# Design review: a minibinder against a putative zinc ribbon protein

The target is a putative zinc ribbon domain-containing protein, and the sequence used here may be just one domain of it.

Target sequence: MEKIYCQSCGMPMSDRDATYGKNANGTDNKDYCSYCYNHGKFTWDMTMDEMIEHCAPHMASAAGMTRDEARQIMKGFFPTLKRWKVTD

The binder is a 94-residue minibinder with three helices.

Starting design: GIEDLREVLRELKEVRAEAREASRKFREGRITEEELQRLVRKAVRLRPKMEDFLENGPFEEEDLEEVERIRKEFHGLFMGVLMYLDIQIKKLRQ

The predicted pose of the binder on its target:
């Protein structure tokens, strides 16, 4: 079953029509959420590792898991996202 | 203004606390998908509020560093909570 996730931060977007980021010309970019992508640019100049460290403490707190456990979940997921993939 | 940002961030921290309690109930087999979806909806409703307050301000020059800290913290918190809730909903469906 296909999942729709922000290709930058991994946020699920399947239930949110108004959450897409915006291209420079004002049209929706369906790859990214509005937090990560606006005006044709990524909002934050972060590496993948920095993004993971930004989000993992919050997942850990929500789940009652360790930060290392949350980090490992994200490290398994984020490399599949378009923003963080190594591509030609 | 800045107080609006602080309030919305506080509201999302409350959703995080509810998610933590839901996690405990999940491990005990006492949570429903409907309860998890309700938490997702509570968090989702906060995003347009935060975006609106961030866009409209007004903000004093002395508060701009805090505005940026709140913006980043809200995003990390929002993503972390929603990713976790999505994982739990998928587990219930198995």
């Amino acid at each position: 079953m296909e999942k729709i996730y922000c290709q930058s931060c991994g946020m699920p977007m399947s239930d949110r029509d108004a959450t897409y980021g915006k291209n420079a010309n004002g049209t929706d970019n369906k790859d990214y959420c509005s937090y990560c992508y606006n005006h044709g640019k990524f909002t934050w100049d972060m590496t993948m590792d920095e993004m993971i460290e930004h989000c993992a403490p919050h997942m850990a707190s929500a789940a009652g898991m360790t930060r290392d456990e949350a980090r490992q979940i994200m490290k398994g997921f984020f490399p599949t996202l378009k923003r963080w993939k190594v591509t030609d | 203004g800045i107080e609006d940002l602080r309030e919305v961030l506080r509201e999302l921290k409350e959703v995080r606390a509810e998610a933590r309690e839901a996690s405990r109930k999940f491990r005990e087999g006492r949570i429903t998908e409907e309860e998890l979806q309700r938490l997702v909806r509570k968090a989702v409703r906060l995003r347009p509020k935060m975006e609106d307050f961030l866009e409209n301000g007004p903000f004093e020059e002395e508060d701009l560093e805090e505005v940026e800290r709140i913006r980043k913290e809200f995003h990390g918190l929002f993503m972390g909570v929603l990713m976790y809730l999505d994982i739990q909903i998928k587990k219930l469906r198995q």

The site is part helix and part loop. The target's helices contribute H54, C55, H58, M59, S61 to A63, M74 and F77, while its loops contribute Y5, C9 to P12, T19, S34, Y35 and W44, among others. Binder helix 3 runs across both regions, with helix 1 beside target S61 to A63 and helix 2 facing the loops.

All structures and outcomes here are computed rather than measured, with each effect judged by comparing predicted interfaces. Every candidate is made from the best design so far and compared with it, and all mutations are in the binder.

## Helix 3 and the helix 1 flank

Candidate 1 makes Y84V in helix 3, and the calculation favors it by a wide margin. The tyrosine lies against target A62, A63 and M65. Valine keeps the alanines and exchanges M65 for M59, which suggests that a compact hydrophobic side chain fits this patch better than a long aromatic one. Y84V is carried forward.

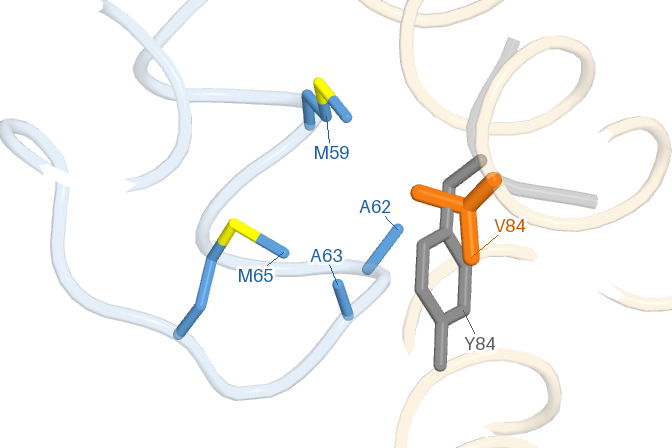
Y84V beside target M59, A62, A63 and M65, with the old side chain in gray, the new one in orange and target residues in blue. Dashes in these pictures mark polar contacts in a single prediction; the text follows the consensus of the predictions, so the two can differ.

Candidate 2 pairs S23L in helix 1 with K72Y in helix 3 and is expected to be a weaker binder. Leucine cannot make the serine's hydrogen bond to the backbone of target A62, and the bonds from binder R16 to target H58 and binder R27 to target A63 also disappear. Y72 keeps the lysine's contacts with target W44, M46 and H54, so helix 1 is the likelier source of the loss, though neither mutation is tested alone.

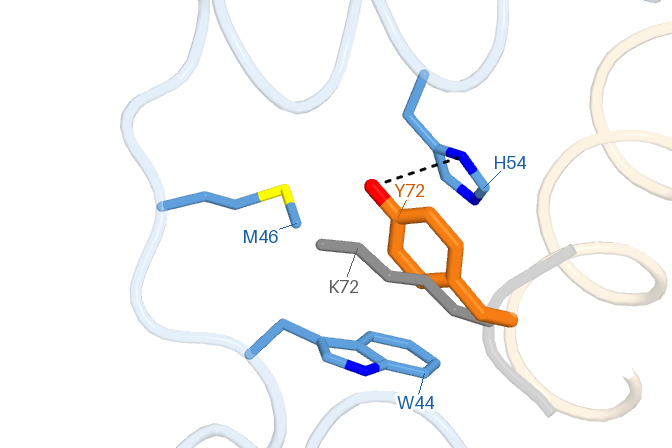
K72Y with target W44, M46 and H54.

Candidate 3, with H75F and D86V in helix 3, is disfavored by the calculation. Phenylalanine stays against target Y35 and W44 but gives up the histidine's hydrogen bond to target H54. Valine loses the aspartate's bond to target Y5 and finds no lasting partner. Either loss of a polar contact could contribute.

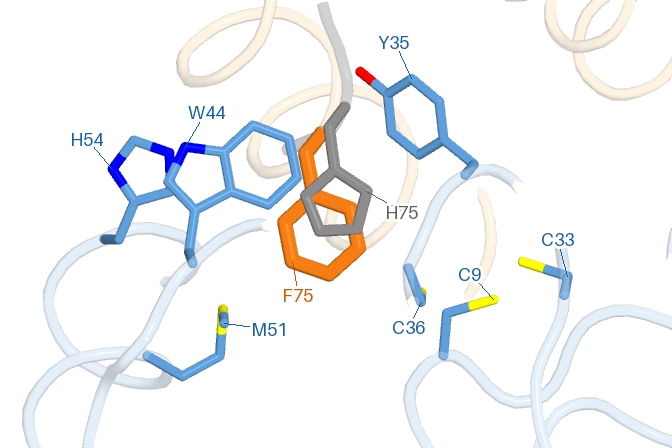
H75F among target C9, Y35, C36, W44, M51 and H54.

Candidate 4 places R20N in helix 1 and leaves predicted binding about the same. Asparagine drops a contact with target G64 but preserves the hydrogen bonds to the backbone of target S61 and A62. The A62 bond uses the binder's own backbone, which may explain why the side chain matters little. R20 stays.

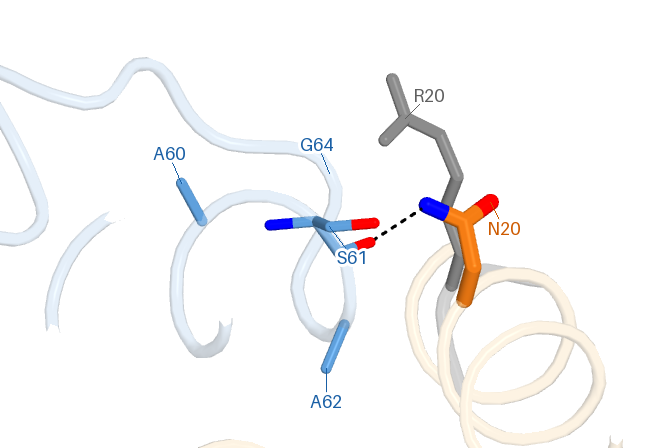
R20N near target A60, S61, A62 and G64.

With D86Y alone, candidate 5 is expected to bind more weakly. Tyrosine still touches target P12, but the hydrogen bond to target Y5 is gone, as is the more distant one between binder H75 and target H54. Taken with D86V, this suggests that the short carboxylate suits this loop better than a hydrophobic or aromatic group.

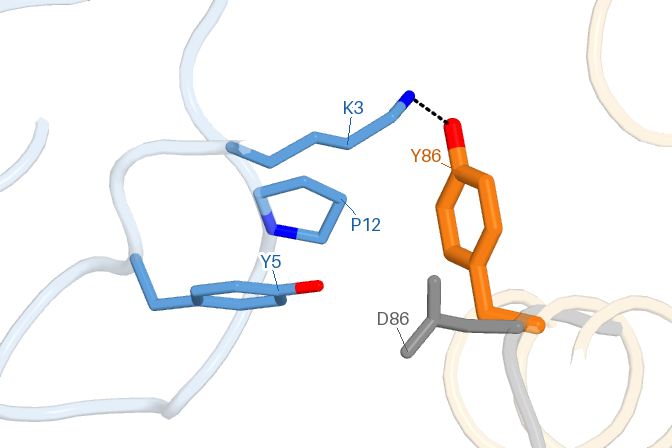
D86Y with target K3, Y5 and P12.

## The middle of helix 3 and the helix 2 flank

Candidate 6 combines G76S and M79Y in helix 3, and the calculation strongly disfavors it. The methionine sits among target C9, M11, C55 and M74, and tyrosine additionally reaches target G10 and F78. Serine touches target H54 but lacks the glycine's backbone hydrogen bond to it. Both mutations add volume at the center of the interface, so the added contacts may reflect crowding.

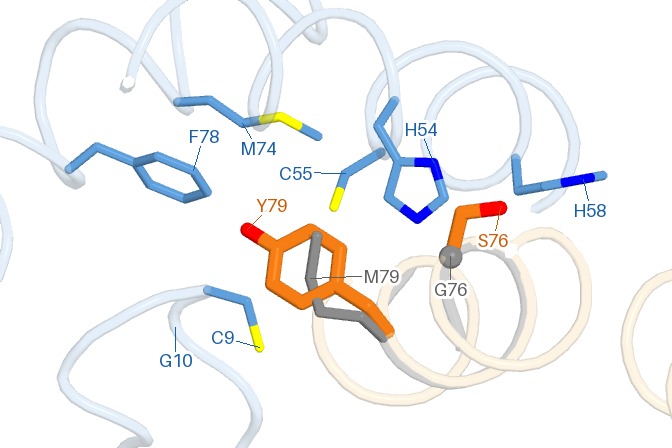
M79Y and G76S with target C9, G10, H54, C55, H58, M74 and F78.

Candidate 7 carries E51D in helix 2 with K72E and M79G in helix 3, and is expected to be a much weaker binder. The shorter D51 loses the hydrogen bond to target S34. E72 gains a bond to target W44 but no longer rests against target M46. Glycine at 79 gives up nearly all of the methionine's hydrophobic contact, only grazing target M11. The resulting gap is a plausible cause, but it cannot be separated from the other changes.

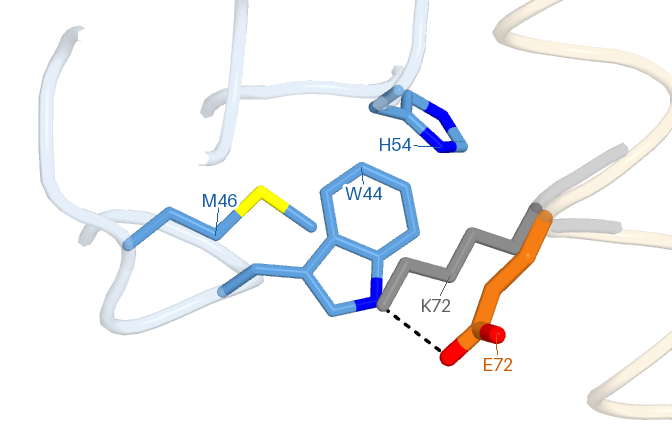
K72E beside target W44, M46 and H54.

Candidate 8 joins P48R in helix 2 to M79V and is favored by the calculation. Proline has no consistent target partner, whereas arginine forms a salt bridge with target D17 and a hydrogen bond to the backbone of target R16. Valine keeps target C9 and C55 while letting go of M11 and M74. The gain could come from the new charge pair, a more compact fit at 79, or both. Both mutations are carried forward.

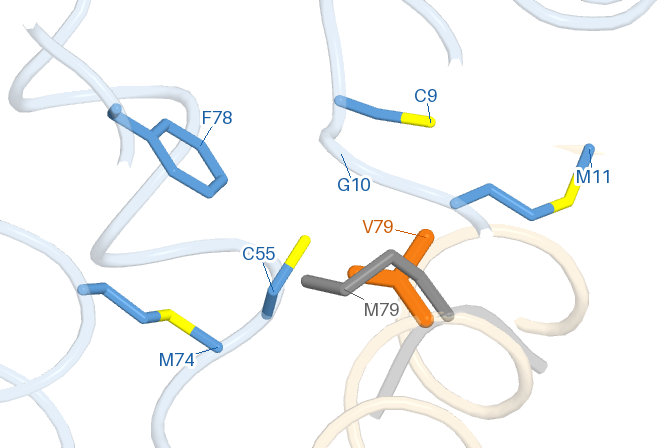
M79V among target C9, M11, C55 and M74.

For candidate 9, with S23Y, R48N and G76S across the three helices, the prediction is weaker binding. Tyrosine loses the bond to the backbone of target A62, and binder R27 again loses its bond to target A63. Asparagine gives up the salt bridge with target D17. S76 gains a hydrogen bond to target H58, but binder positions 72, 75 and 76 all lose theirs to target H54. Any of these losses may matter.

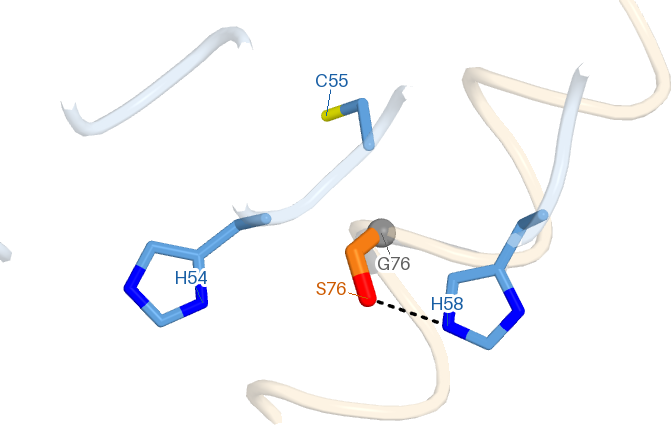
G76S with target H54, C55 and H58.

## Around target M11, H58 and S61

Candidate 10 makes F78L in helix 3 and is expected to be a stronger binder. Both side chains lie against target M11, but with leucine in place, binder V79 and L82 reach that methionine too. Removing the ring probably lets this stretch of helix settle more closely on the loop. This becomes the best design so far.

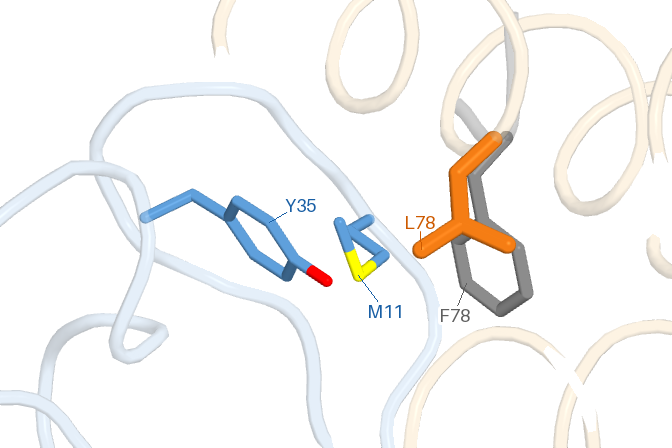
F78L beside target M11 and Y35.

Candidate 11 changes the adjacent residue with L77V, and the calculation shows no real preference. Valine touches target H58 as leucine does, so the smaller side chain appears sufficient. L77 is retained.

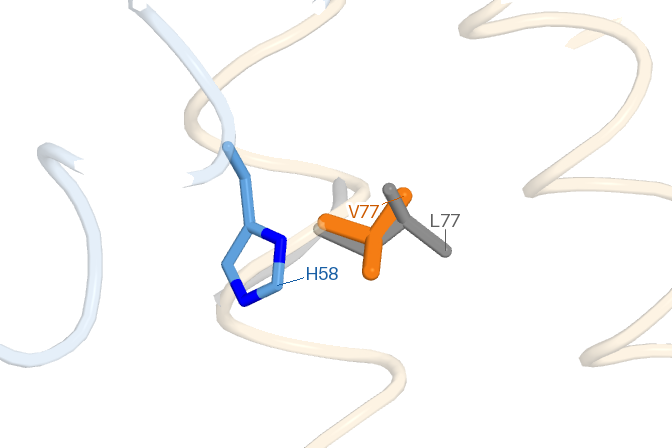
L77V next to target H58.

R16Q in helix 1, candidate 12, is expected to bind about as well as the best design so far. Arginine hydrogen-bonds to target H58 and leans on target S61 and A62. Glutamine bonds to the backbone of H58 and keeps the A62 contact, suggesting that a positive charge is unnecessary here. The mutation is not adopted from this candidate.

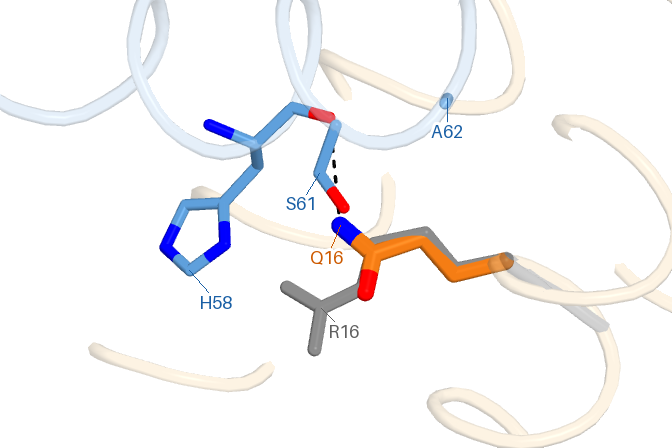
R16Q with target H58, S61 and A62.

Candidate 13, L77H, is neither favored nor disfavored. Histidine adds a hydrogen bond to the existing contact with target H58, while binder R16 loses its bond to that residue and binder G76 loses its bond to target H54. The changes may offset each other, and leucine stays.

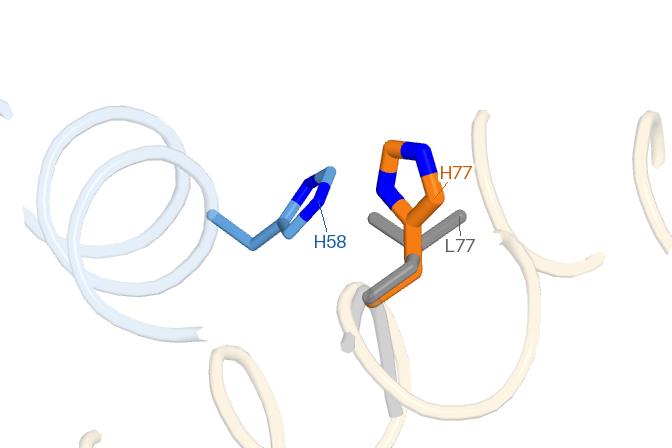
L77H next to target H58.

Candidate 14 combines R20L in helix 1 with R47E in helix 2, with little change in predicted binding. Leucine loses the bond to target S61 but keeps the backbone bond to target A62 and rests against it. Glutamate leaves target M11 and only brushes target D17, T19 and Y35. Neither arginine seems essential in this design, although both are retained.

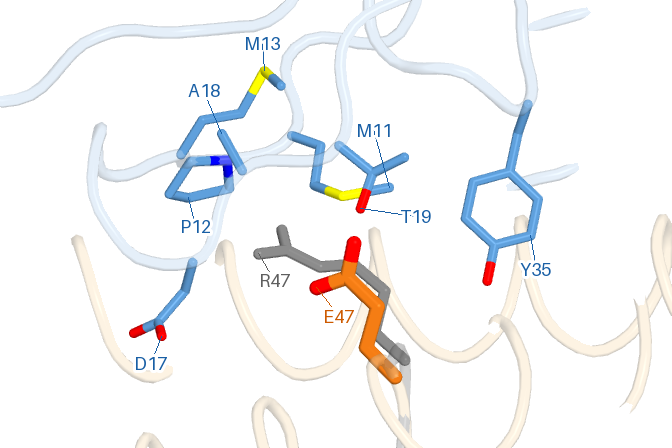
R47E near target M11, P12, D17, T19 and Y35.

The calculation rates candidate 15, R20S, about level with the best design so far. Like asparagine, serine keeps the bonds to the backbone of target S61 and A62 and loses the contact with target G64. Every residue tried at 20 preserves the backbone bond to A62, consistent with helix placement mattering more than side chain identity. R20S is set aside.

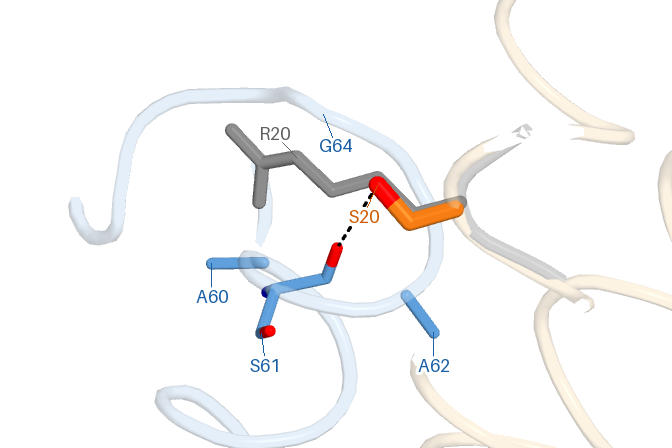
R20S with target A60, S61, A62 and G64.

Candidate 16 makes L78A, and expected binding is essentially unchanged. Alanine scarcely reaches target M11. Elsewhere, binder R47 gains a bond to the backbone of target P12, and binder E51 loses its bond to target S34. Since alanine does about as well as leucine, the benefit of F78L probably comes more from shedding bulk than from leucine's own contact. L78 remains.

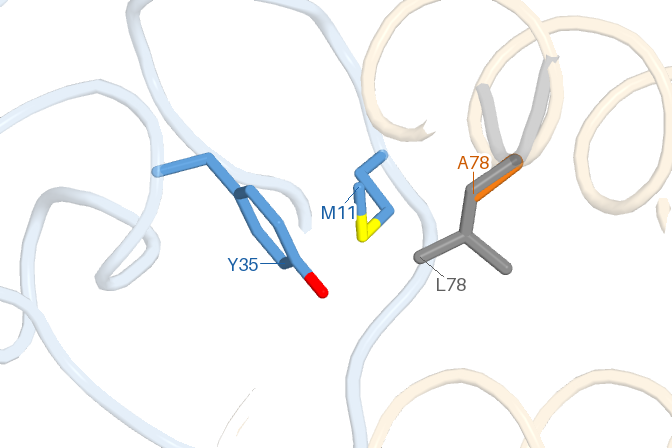
L78A beside target M11 and Y35.

## The polar rim and the surface around target C55

Candidate 17 has R16Q in helix 1, E51H in helix 2 and K90E in helix 3, and the calculation favors it. Q16 makes the same contacts as in candidate 12. H51 keeps a hydrogen bond to target S34, still touches target T19 without bonding to it, and adds a backbone bond to target Y35. E90 trades the lysine's bond to target Y5 for a salt bridge with target K3. Binder V44 and R47 also engage target D15, the latter through a salt bridge.

Because R16Q alone makes little difference, the gain more likely involves position 51 or 90, perhaps through better charge pairing, but neither is isolated. All three mutations are carried forward.

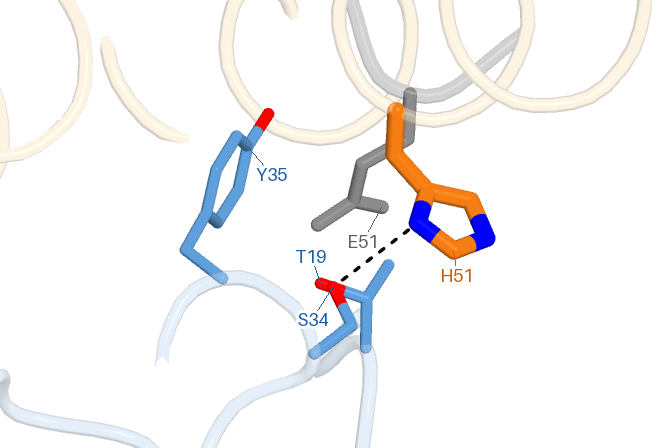
E51H with target T19, S34 and Y35.

Candidate 18 introduces K72Y and G80Y in helix 3 and is expected to be a far weaker binder. Y72 keeps the lysine's contacts and adds a hydrogen bond to target H54. Where G80 only skims the target helix, tyrosine presses against target C55, H58, M59 and M74 and bonds to the backbone of target C9. Meanwhile binder Q16 loses target H58 and A62, and binder V79 loses target C55. The ring at 80 may act as a wedge that displaces its neighbors.

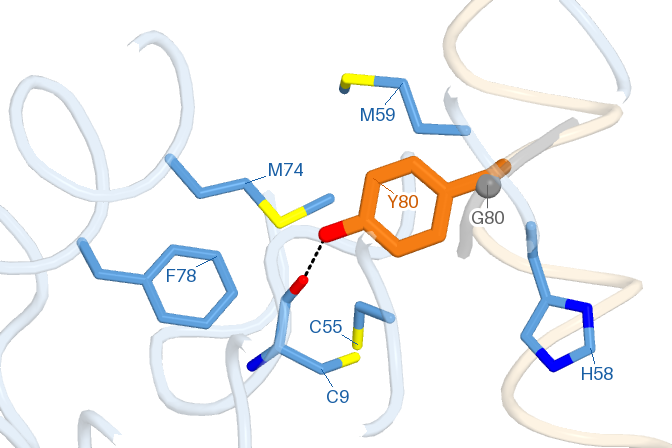
G80Y among target C9, C55, H58, M59, M74 and F78.

Candidate 19, with R47N and G80M, is disfavored by the calculation. Asparagine bonds to target Y35 but gives up the arginine's salt bridge with target D15 and its contacts with target M11 and P12. Methionine at 80 meets target C55, H58, M59 and M74, much as tyrosine does. Crowding at 80 would fit both results, though the lost loop contacts could also account for this one.

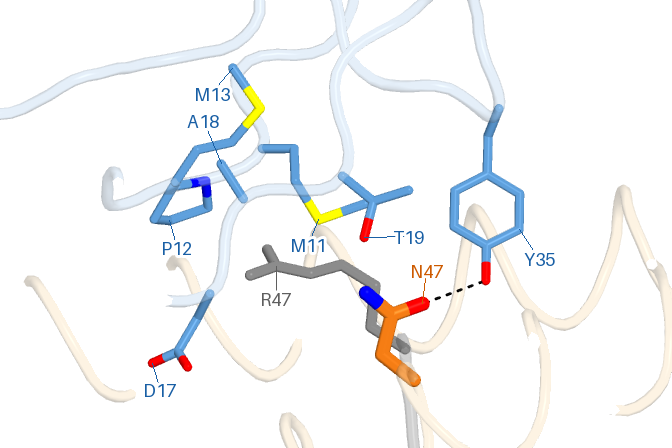
R47N near target M11, P12, D17, T19 and Y35.

## The interface as a whole

The best design overall is candidate 17, which differs from the start by R16Q, P48R, E51H, F78L, M79V, Y84V and K90E. It is expected to be a much stronger binder than the starting design, and its interface is predicted with confidence.

Final design: GIEDLREVLRELKEVQAEAREASRKFREGRITEEELQRLVRKAVRLRRKMHDFLENGPFEEEDLEEVERIRKEFHGLLVGVLMVLDIQIEKLRQ

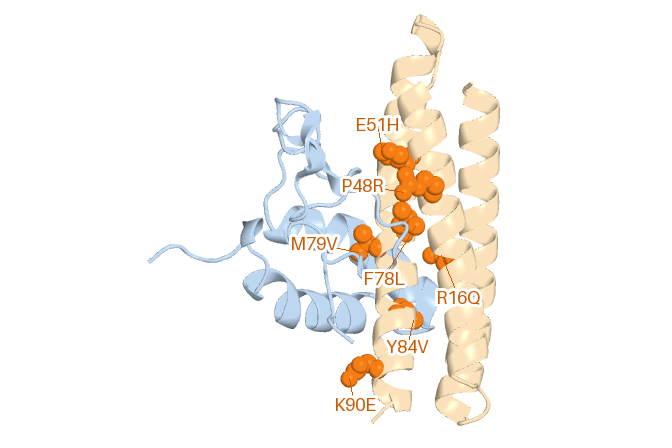
The final complex, with the target in pale blue, the binder in pale orange and side chains that differ from the start as orange spheres.

The predictions favor a binder whose helix 3 presents compact hydrophobic side chains to the center of the site. The clearest evidence is for valine at 84, against target M59, A62 and A63, and for leucine or alanine in place of phenylalanine at 78, beside target M11. Valine at 79 and glycine at 76 and 80 fit the same picture, although the evidence there comes only from combined mutations. Binder F74, L82 and M83 add hydrophobic contact but remain untested.

Around that center, the favored designs keep specific polar partners: binder S23 and R27 with the backbone of target A62 and A63, binder H75 with target H54, and binder D86 with target Y5. The best design also complements the target's charges, with arginines at 47 and 48 toward target D15 and D17 and glutamate at 90 toward target K3, though no single pair is shown to be decisive. Binder positions 16, 20 and 77 tolerate the substitutions tried.

The predictions argue against aromatic bulk at 78 and 84 and against tyrosine in place of D86. With less certainty, they also argue against tyrosine or glycine at 79, added side chains at 76 or 80, and large hydrophobic replacements for S23 or H75. On this target, a larger side chain that touches more residues often comes with weaker predicted binding, so each mutation is best judged together with what its neighbors keep or lose.